# Fitting a minibinder to the helices of a histidine kinase

A protein surface that mixes greasy and charged side chains sets a binder two jobs at once. It has to cover the hydrocarbon closely enough to push water out, and it has to offer a partner to any polar group that loses its water along the way. The site here, on a histidine kinase from Spirochaetia, is such a surface: mostly helical, with leucine, isoleucine and methionine lying beside glutamate and lysine.

The target sequence, which may be one domain of the protein: MEMGQEIREISDNIRLTIENGKILSLKTHRITHSVEEHIQKAVGLILDKMTHPTLIPTVYTIIKELAINACKANQKRIFFEEKGLDLNNPSDYEKGVREYKSLFSEKMSELYGQKAQKKGYYCLISFHYSLNGIRIEVTNNAPITQQEEKSLREKLEKGMRYNDIAQFYLDNADNTEGAGIGLALILIMLKGEGIDPSYFRIIIREDVTIARLEIPLTPDFQSLRKQDQKN

The starting design, an 82-residue minibinder: MKISLDAEETEERSPRGVRRKAVFRFDLDGIRAKAVITIEYDPAGRVPFFDMKIRFDRPVTPDEATIFYAFFAAAYRELMRQ

Modelled complex:
């Protein structure tokens, strides 16, 4: 009863915020069913308001994947801290990631969500929208390592090589379930929608990582990415 | 390797509004999945409700689930272009 009442209150706030044209922010420490419902509602209302409802499943899927990754990155940091493993040591990193994957479950996800809240780790999803376009940012406050940046770049490069989801799946089906295909898939999905994949960017700062998706809806859209300084 | 997709859409009109429902059925390497995408408009024509539910015939990994969501999103786009 209390949880159902809280969900309705948050859903009403999302609706009112979007109806009033305000920036919407959703903050979480782990992805629960209720958080997924809130993301789905936000994406649906915004894209309907922008008269592009056919984009809703693609954008929801992308934002959900980014939010899951942000929460997992935070939880991985907590795991390394508790095990006394150094994220910047390649041997420790390999050992920690292997142990993290082998031990993680829904029960561990809930426990680490509570720990994330206590330690000040967060996932922030912010929605900016106007007649000219949409900008959605998923921010987590876990600094990225050199190994993680290399892995990220390799996944993005793979995604740029594919235009077709079925071909991507066929080429990667022999690899086991642990392939980590989400970022590559995001680029393929954007290309399938006719959205320039360069409007998806990962911004690495000293204390945060930002996954930014921009969707121009008119030629007047002002992207935060650098277009051309010579003009 | 086996990939198949079946899709259909229905529309129900009533004094309370319009409900459009798209149902997708995938068989991907022996994993069967059903996705239901529902959009419900009130009489004013706004989208008051969007829902996407997916069910698998067996447990799947998060990466497998994400690939299925991507397939469903692409299938929805193609259906709506018609």
């Amino acid at each position: 009863m209390e949880m159902g009442q809280e969900i309705r209150e948050i859903s009403d706030n999302i609706r009112l915020t979007i109806e009033n044209g305000k920036i919407l922010s959703l903050k979480t420490h782990r992805i629960t069913h209720s958080v997924e419902e809130h993301i789905q509602k936000a994406v649906g209302l915004i894209l309907d308001k922008m008269t592009h409802p056919t984009l809703i499943p693609t954008v929801y899927t992308i934002i959900k994947e980014l939010a899951i990754n942000a929460c997992k990155a935070n939880q991985k940091r907590i795991f390394f801290e508790e095990k006394g493993l150094d994220l910047n040591n390649p041997s420790d990193y390999e050992k920690g990631v292997r142990e993290y994957k082998s031990l993680f479950s829904e029960k561990m996800s809930e426990l680490y969500g509570q720990k994330a809240q206590k330690k000040g780790y967060y996932c922030l999803i912010s929605f900016h929208y106007s007649l000219n376009g949409i900008r959605i940012e998923v921010t987590n406050n876990a600094p990225i390592t050199q190994q993680e940046e290399k892995s990220l770049r390799e996944k993005l490069e793979k995604g740029m090589r594919y235009n077709d989801i079925a071909q991507f799946y066929l080429d990667n089906a022999d690899n086991t379930e642990g392939a980590g295909i989400g970022l590559a898939l995001i680029l393929i999905m954007l290309k399938g929608e006719g959205i320039d994949p360069s409007y998806f960017r990962i911004i690495i700062r000293e204390d945060v990582t930002i996954a930014r998706l921009e969707i121009p809806l008119t030629p007047d859209f002002q992207s935060l990415r650098k277009q051309d300084q010579k003009n | 390797m086996k990939i198949s997709l079946d899709a259909e859409e229905t529309e129900e009109r009533s004094p309370r509004g319009v409900r459009r429902k798209a149902v997708f059925r995938f068989d991907l390497d022996g994993i069967r999945a059903k996705a239901v995408i529902t959009i419900e408009y009130d009489p004013a024509g706004r989208v008051p409700f969007f829902d996407m539910k997916i069910r698998f015939d067996r447990p799947v990994t998060p990466d497998e689930a994400t690939i299925f969501y991507a397939f469903f999103a692409a299938a929805y786009r193609e259906l709506m272009r018609q």

The binder meets the target mainly through its first helix and fourth strand. Each trial makes one or two changes to the best design so far. All structures and effects on binding come from computational prediction, not from laboratory measurement.

1. M52T changes a methionine on the binder's fourth strand that rests against target Y60 and makes a backbone hydrogen bond to target Q40. Carrying M52T, the binder is predicted to hold the target more weakly than the starting design does, so methionine stays. The threonine only grazes Q40, and both earlier interactions are gone. Its short, branched side chain probably cannot reach the tyrosine ring.

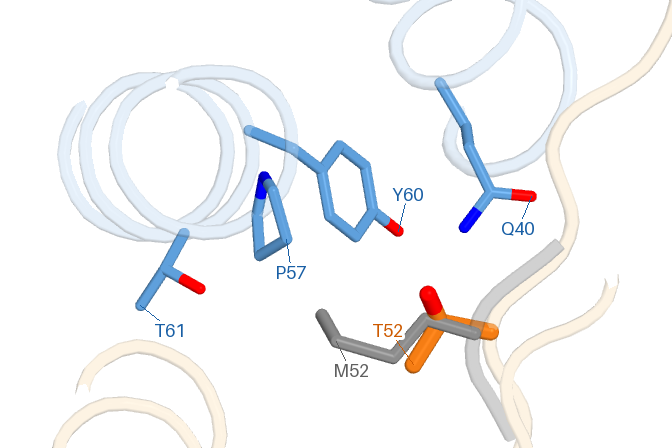
M52T with the old side chain in gray, the new one in orange, and target Q40, P57, Y60 and T61 in blue. These views use one predicted model apiece and draw its polar contacts as dashes; the description keeps to bonds found in a majority of the models.

2. D51T alters a fourth-strand residue that brushes target Q40, while P62D replaces a helix proline in faint contact with target K72. Set against the starting design, the variant binds tighter in the prediction, and both changes carry forward. Binder T51 still only brushes Q40, but D62 forms a salt bridge with K72. That charge pair is a plausible explanation, though this trial cannot separate the two changes.

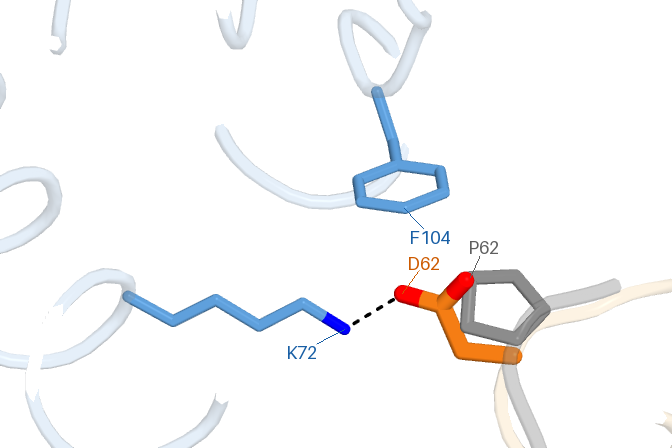
P62D beside target K72 and F104.

3. M52H puts a ring in place of the binder methionine whose backbone bonds to target Q40. In predicted binding, the advantage goes to the best design so far, by a wide margin. Histidine keeps the backbone bond, adds a hydrogen bond to Q40 and touches target Y60, but binder F50 loses its hold on target P57 and Y60. A flexible methionine may fit this spot without disturbing its neighbors, where a rigid ring does not.

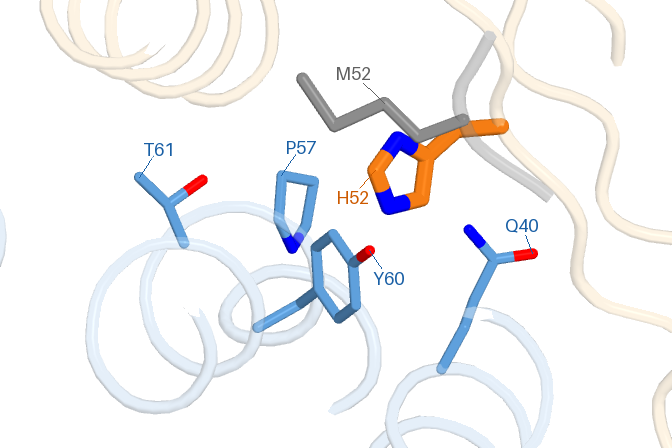
M52H with target Q40, P57, Y60 and T61.

4. F50S removes a fourth-strand ring nestled among target Q40, I56, P57 and Y60, and D62L removes the binder's charge partner for target K72. Predicted affinity falls sharply relative to the best design so far. The variant has no reliable placement on the target, so there are no new contacts to read. Losing either the aromatic packing or the salt bridge could contribute.

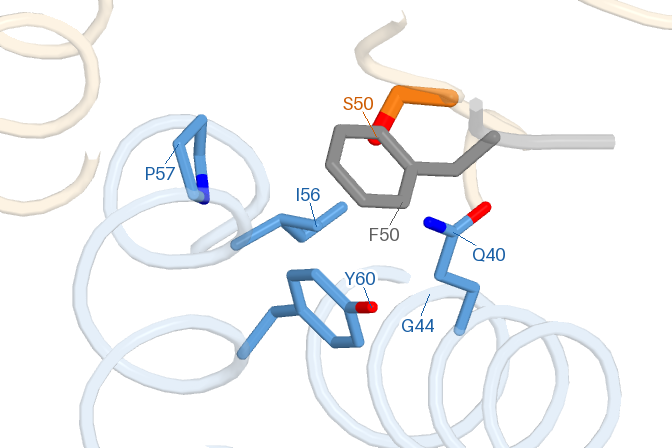
F50S, laid onto the earlier design's pose, with target Q40, I56, P57 and Y60.

5. F71P replaces a phenylalanine in the binder's helix that lies against target I165 and A166. With F71P, the modelled interaction is far weaker than that of the best design so far, and no dependable bound arrangement emerges. Proline lacks the backbone hydrogen needed for helical bonding, so it may distort the helix as well as remove a hydrophobic contact.

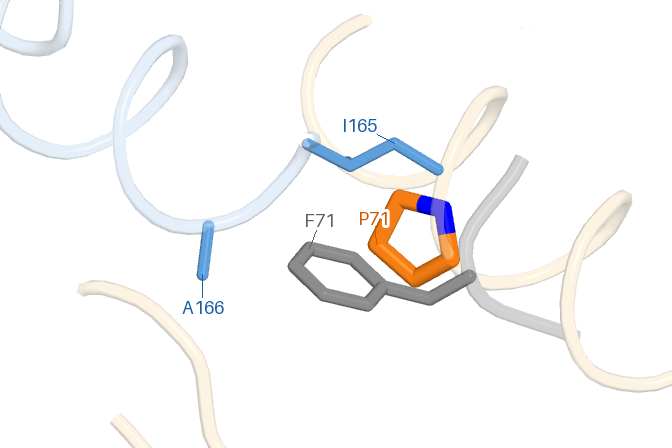
F71P, overlaid on the earlier design's pose, near target I165 and A166.

6. D63N neutralizes a binder helix residue that touches target I181 and bonds to the backbone of target G180, while F71A trims away the ring on target I165 and A166. Compared with the best design so far, this variant is expected to bind much more weakly. N63 keeps I181 and bonds to the backbone of target E177 instead, but A71 scarcely reaches I165. The missing ring is a likely cost, consistent with trial 5, although D63N may share the blame.

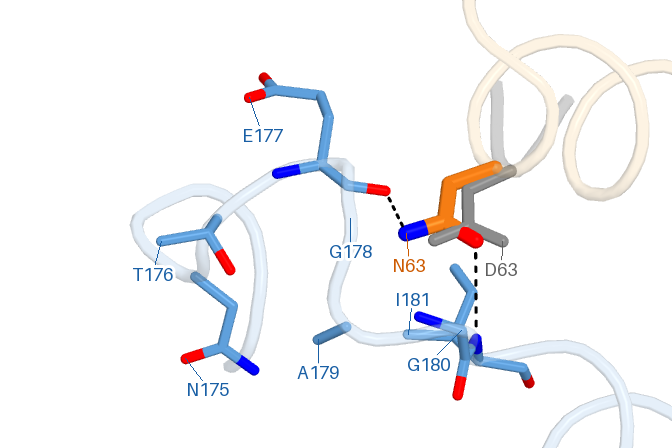
D63N beside the target stretch from N175 to I181.

7. A70F enlarges a binder helix alanine that touches target M189. The predicted advantage goes to the variant, which becomes the best design so far. The ring reaches target T61, I62, E65, L185, I186 and M189. Nearby, binder A74 and R77 gain contact with M189, while some other helix contacts slip. Phenylalanine appears to fill a largely hydrophobic hollow that alanine leaves open.

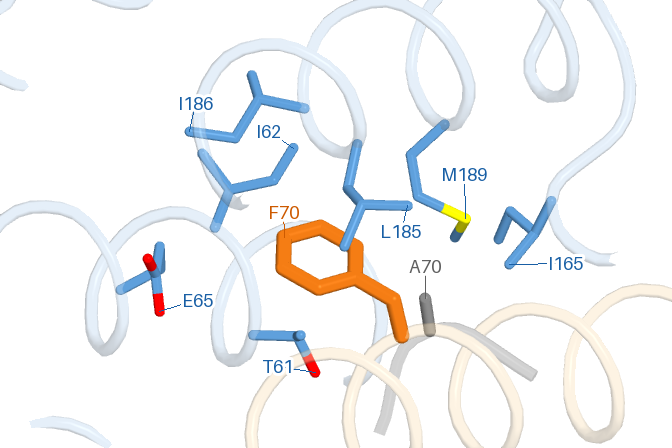
A70F among target T61, I62, E65, L185, I186 and M189.

8. F70Y adds a hydroxyl to that same binder ring, seated against target I62, L185 and their neighbors. Computed affinity drops far below that of the best design so far. Tyrosine bonds to the backbone of target G182 but loses contact with target I62 and E65. The new bond probably fails to repay the cost of burying a polar group and reseating the ring.

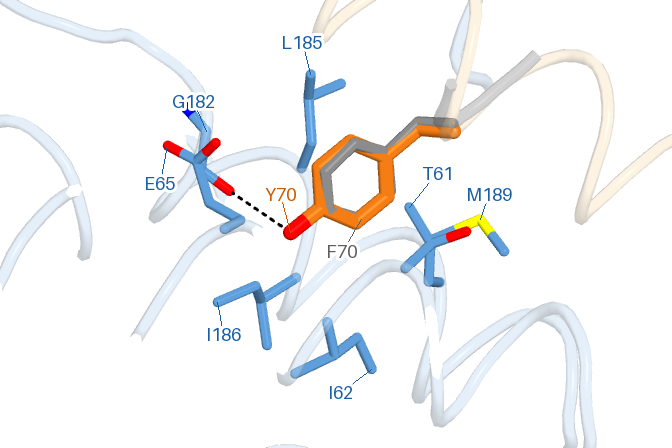
F70Y with target I62, E65, G182, L185, I186 and M189.

9. R77T shortens a binder helix arginine that forms a salt bridge with target E193, lies along target M189 and G192, and bonds to the M189 backbone. Carrying R77T, the binder roughly matches the best design so far in predicted strength, and arginine stays. Threonine makes hydrogen bonds to target T58, E193 and the backbone of T54. One set of polar contacts seems to compensate for the other.

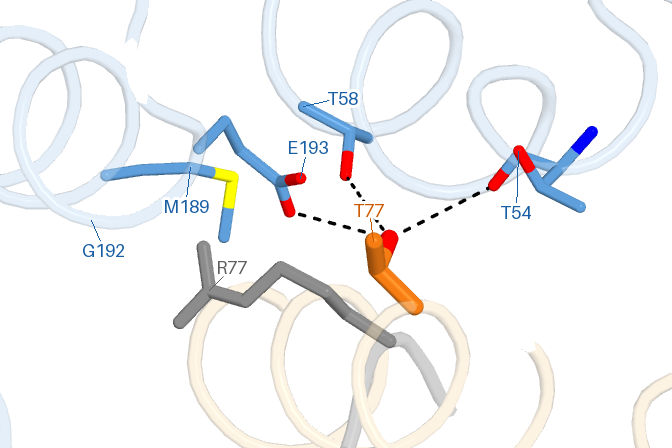
R77T with target T54, T58, M189, G192 and E193.

10. M52H again replaces the strand methionine next to target Q40 and Y60, now alongside T66W, at a helix threonine that hydrogen bonds to target E65. Versus the best design so far, the variant is predicted to bind far more weakly. Its position on the target is uncertain. M52H is already costly alone in trial 3, so any further harm from the bulky tryptophan remains unresolved.

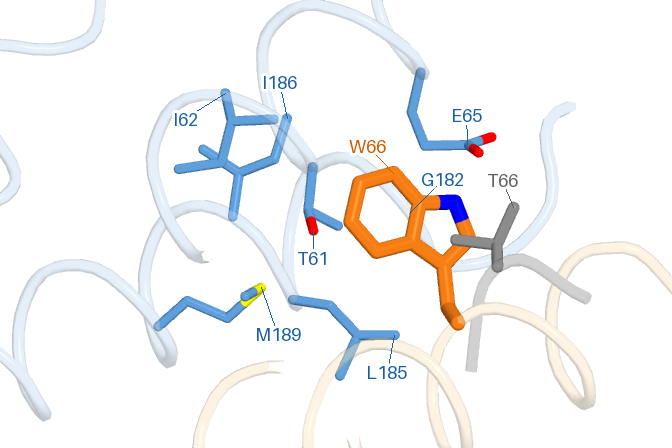
T66W with target T61, I62, E65, G182 and L185.

11. A73Y places a large aromatic side chain at a binder helix alanine that touches target P57. Here the modelled advantage lies heavily with the best design so far. Tyrosine contacts target P57, T58 and M189 and hydrogen bonds to T58, but the whole binder shifts. Binder D29 loses target Y169, and binder Y41 loses target D48, which binder R46 and V47 pick up. The ring likely needs more room than the original seating allows.

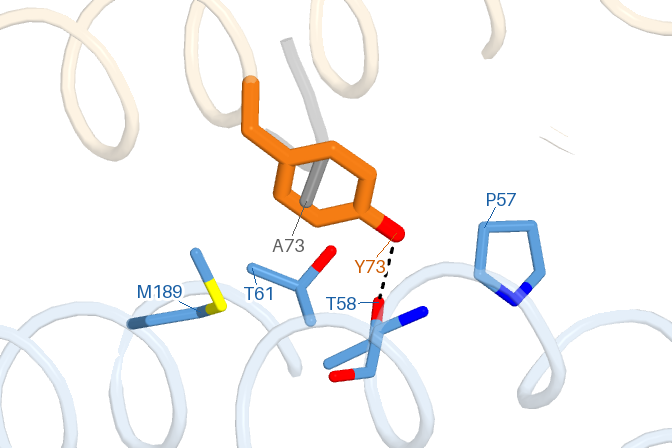
A73Y beside target P57, T58, T61 and M189.

12. F50R and F71K put positive charges in place of two binder rings, the first against target Q40, I56, P57 and Y60, the second against target I165 and A166. Expected affinity is greatly reduced relative to the best design so far. The prediction settles on no trustworthy complex. Charged groups are presumably poor substitutes on these mostly nonpolar patches, though neither change is tested alone.

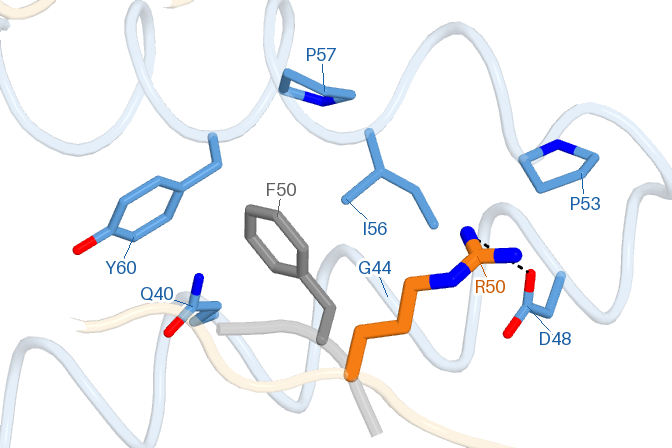
F50R with target Q40, D48, I56, P57 and Y60.

13. D6T on the binder's first strand and F49A on its fourth change residues that have no consistent contact with the target. With this pair, the binder forms a stronger predicted interaction than the best design so far, and both are kept. Neither new residue engages the target steadily. Binder V47 gains a backbone hydrogen bond to target D48, while binder Y41 and P48 lose contacts. These shifts do not clearly explain the gain.

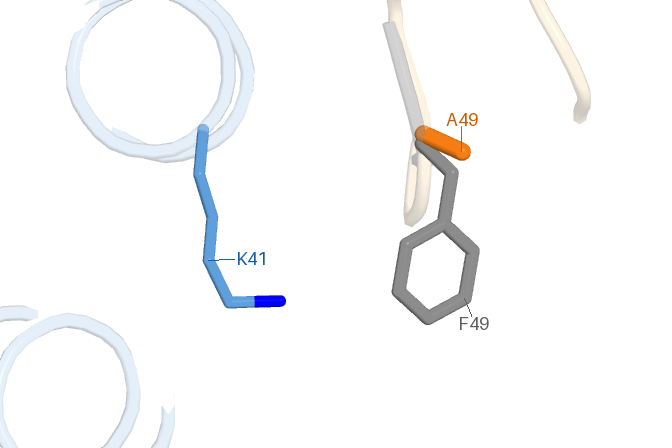
F49A near target K41.

14. F50D swaps the binder ring on target Q40, I56, P57 and Y60 for an acid, and A73S adds a hydroxyl to the helix alanine, now touching target T61. Next to the best design so far, the variant is computed to bind much more weakly. D50 hydrogen bonds to Q40 and S73 to T61, but the ring's packing disappears, as does the backbone bond from binder M52 to Q40. Lost hydrophobic cover may outweigh the new bonds, although the serine's part is unknown.

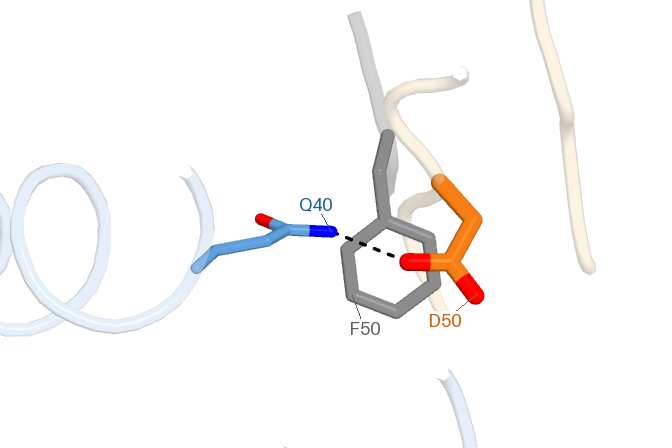
F50D near target Q40, with the old binder laid onto the new pose.

15. P48K replaces a proline on the binder's fourth strand that now makes no lasting target contact. Predicted binding favors the variant over the best design so far, and the change carries forward. Lysine only skims target L45, too little to account for the result. Restoring a backbone hydrogen might suit the strand, but that is conjecture.

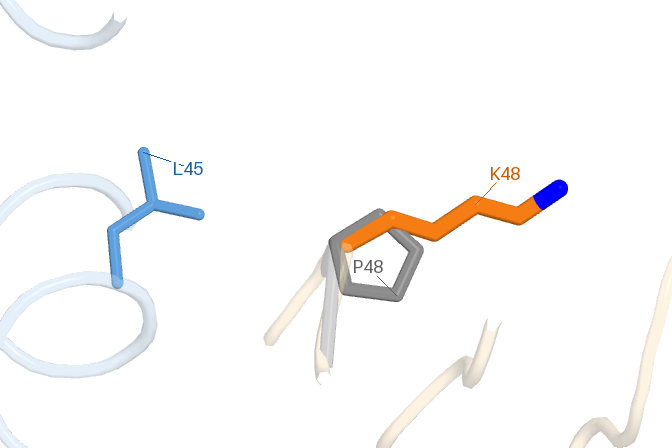
P48K beside target L45.

16. F50H puts a more polar ring against target Q40, I56, P57 and Y60, while R77W replaces the binder arginine paired with target E193. The variant's modelled affinity is far lower than that of the best design so far. H50 loses P57, and binder M52 lets go of Q40 and Y60. W77 lies against target L55, T58, E193 and I195, with no salt bridge. Either the loosened strand or the lost charge pair could be responsible.

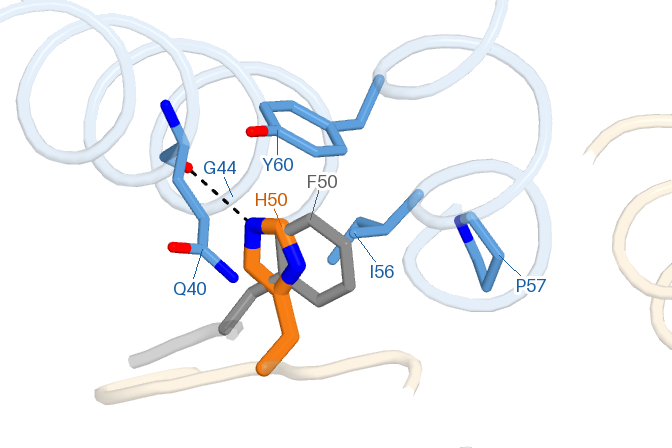
F50H with target Q40, G44, I56, P57 and Y60.

17. D62E lengthens the binder helix acid that pairs with target K72. Carrying D62E, the binder is predicted to hold the target about as well as the best design so far, so aspartate stays. Glutamate keeps the salt bridge and also leans on K72, while binder T66 loses its packing against target E65. The extra length seems to matter little when the charge is preserved.

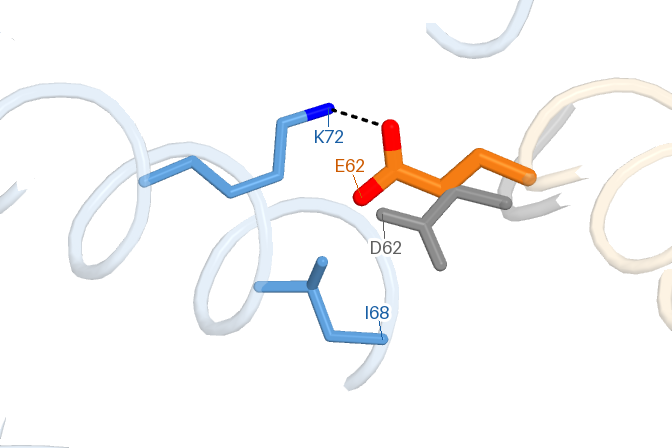
D62E beside target I68 and K72.

The best design overall comes from trial 15 and carries D6T, P48K, F49A, D51T, P62D and A70F. It is predicted to bind far better than the start, with a confidently modelled interface.

Its sequence: MKISLTAEETEERSPRGVRRKAVFRFDLDGIRAKAVITIEYDPAGRVKAFTMKIRFDRPVTDDEATIFYFFFAAAYRELMRQ

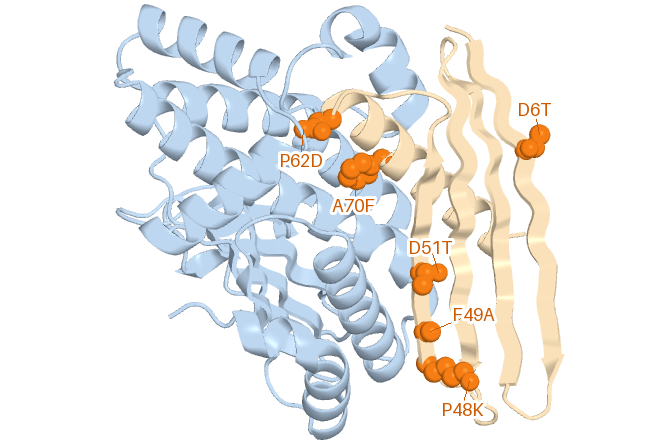
The final complex, with the target in pale blue, the binder in pale orange and the side chains that differ from the start as orange spheres.

For this target, the predictions favor a binder with a hydrophobic center and polar partners around it. On the binder's helix, that means phenylalanine at position 70, reaching target I62, L185, I186 and M189, and probably another at 71, over target I165 and A166. On the fourth strand, they favor methionine at 52 and apparently phenylalanine at 50, both against target Y60, although position 50 is only ever changed together with another.

Around that center, either aspartate or glutamate at binder position 62 can pair with target K72, and either arginine or threonine at 77 can engage target E193. The predictions argue against proline at binder position 71, tyrosine at 70 or 73, threonine or histidine at 52, and polar or charged replacements for the interface phenylalanines. Extra hydrogen bonds appear to be a poor trade when they disturb the hydrophobic fit.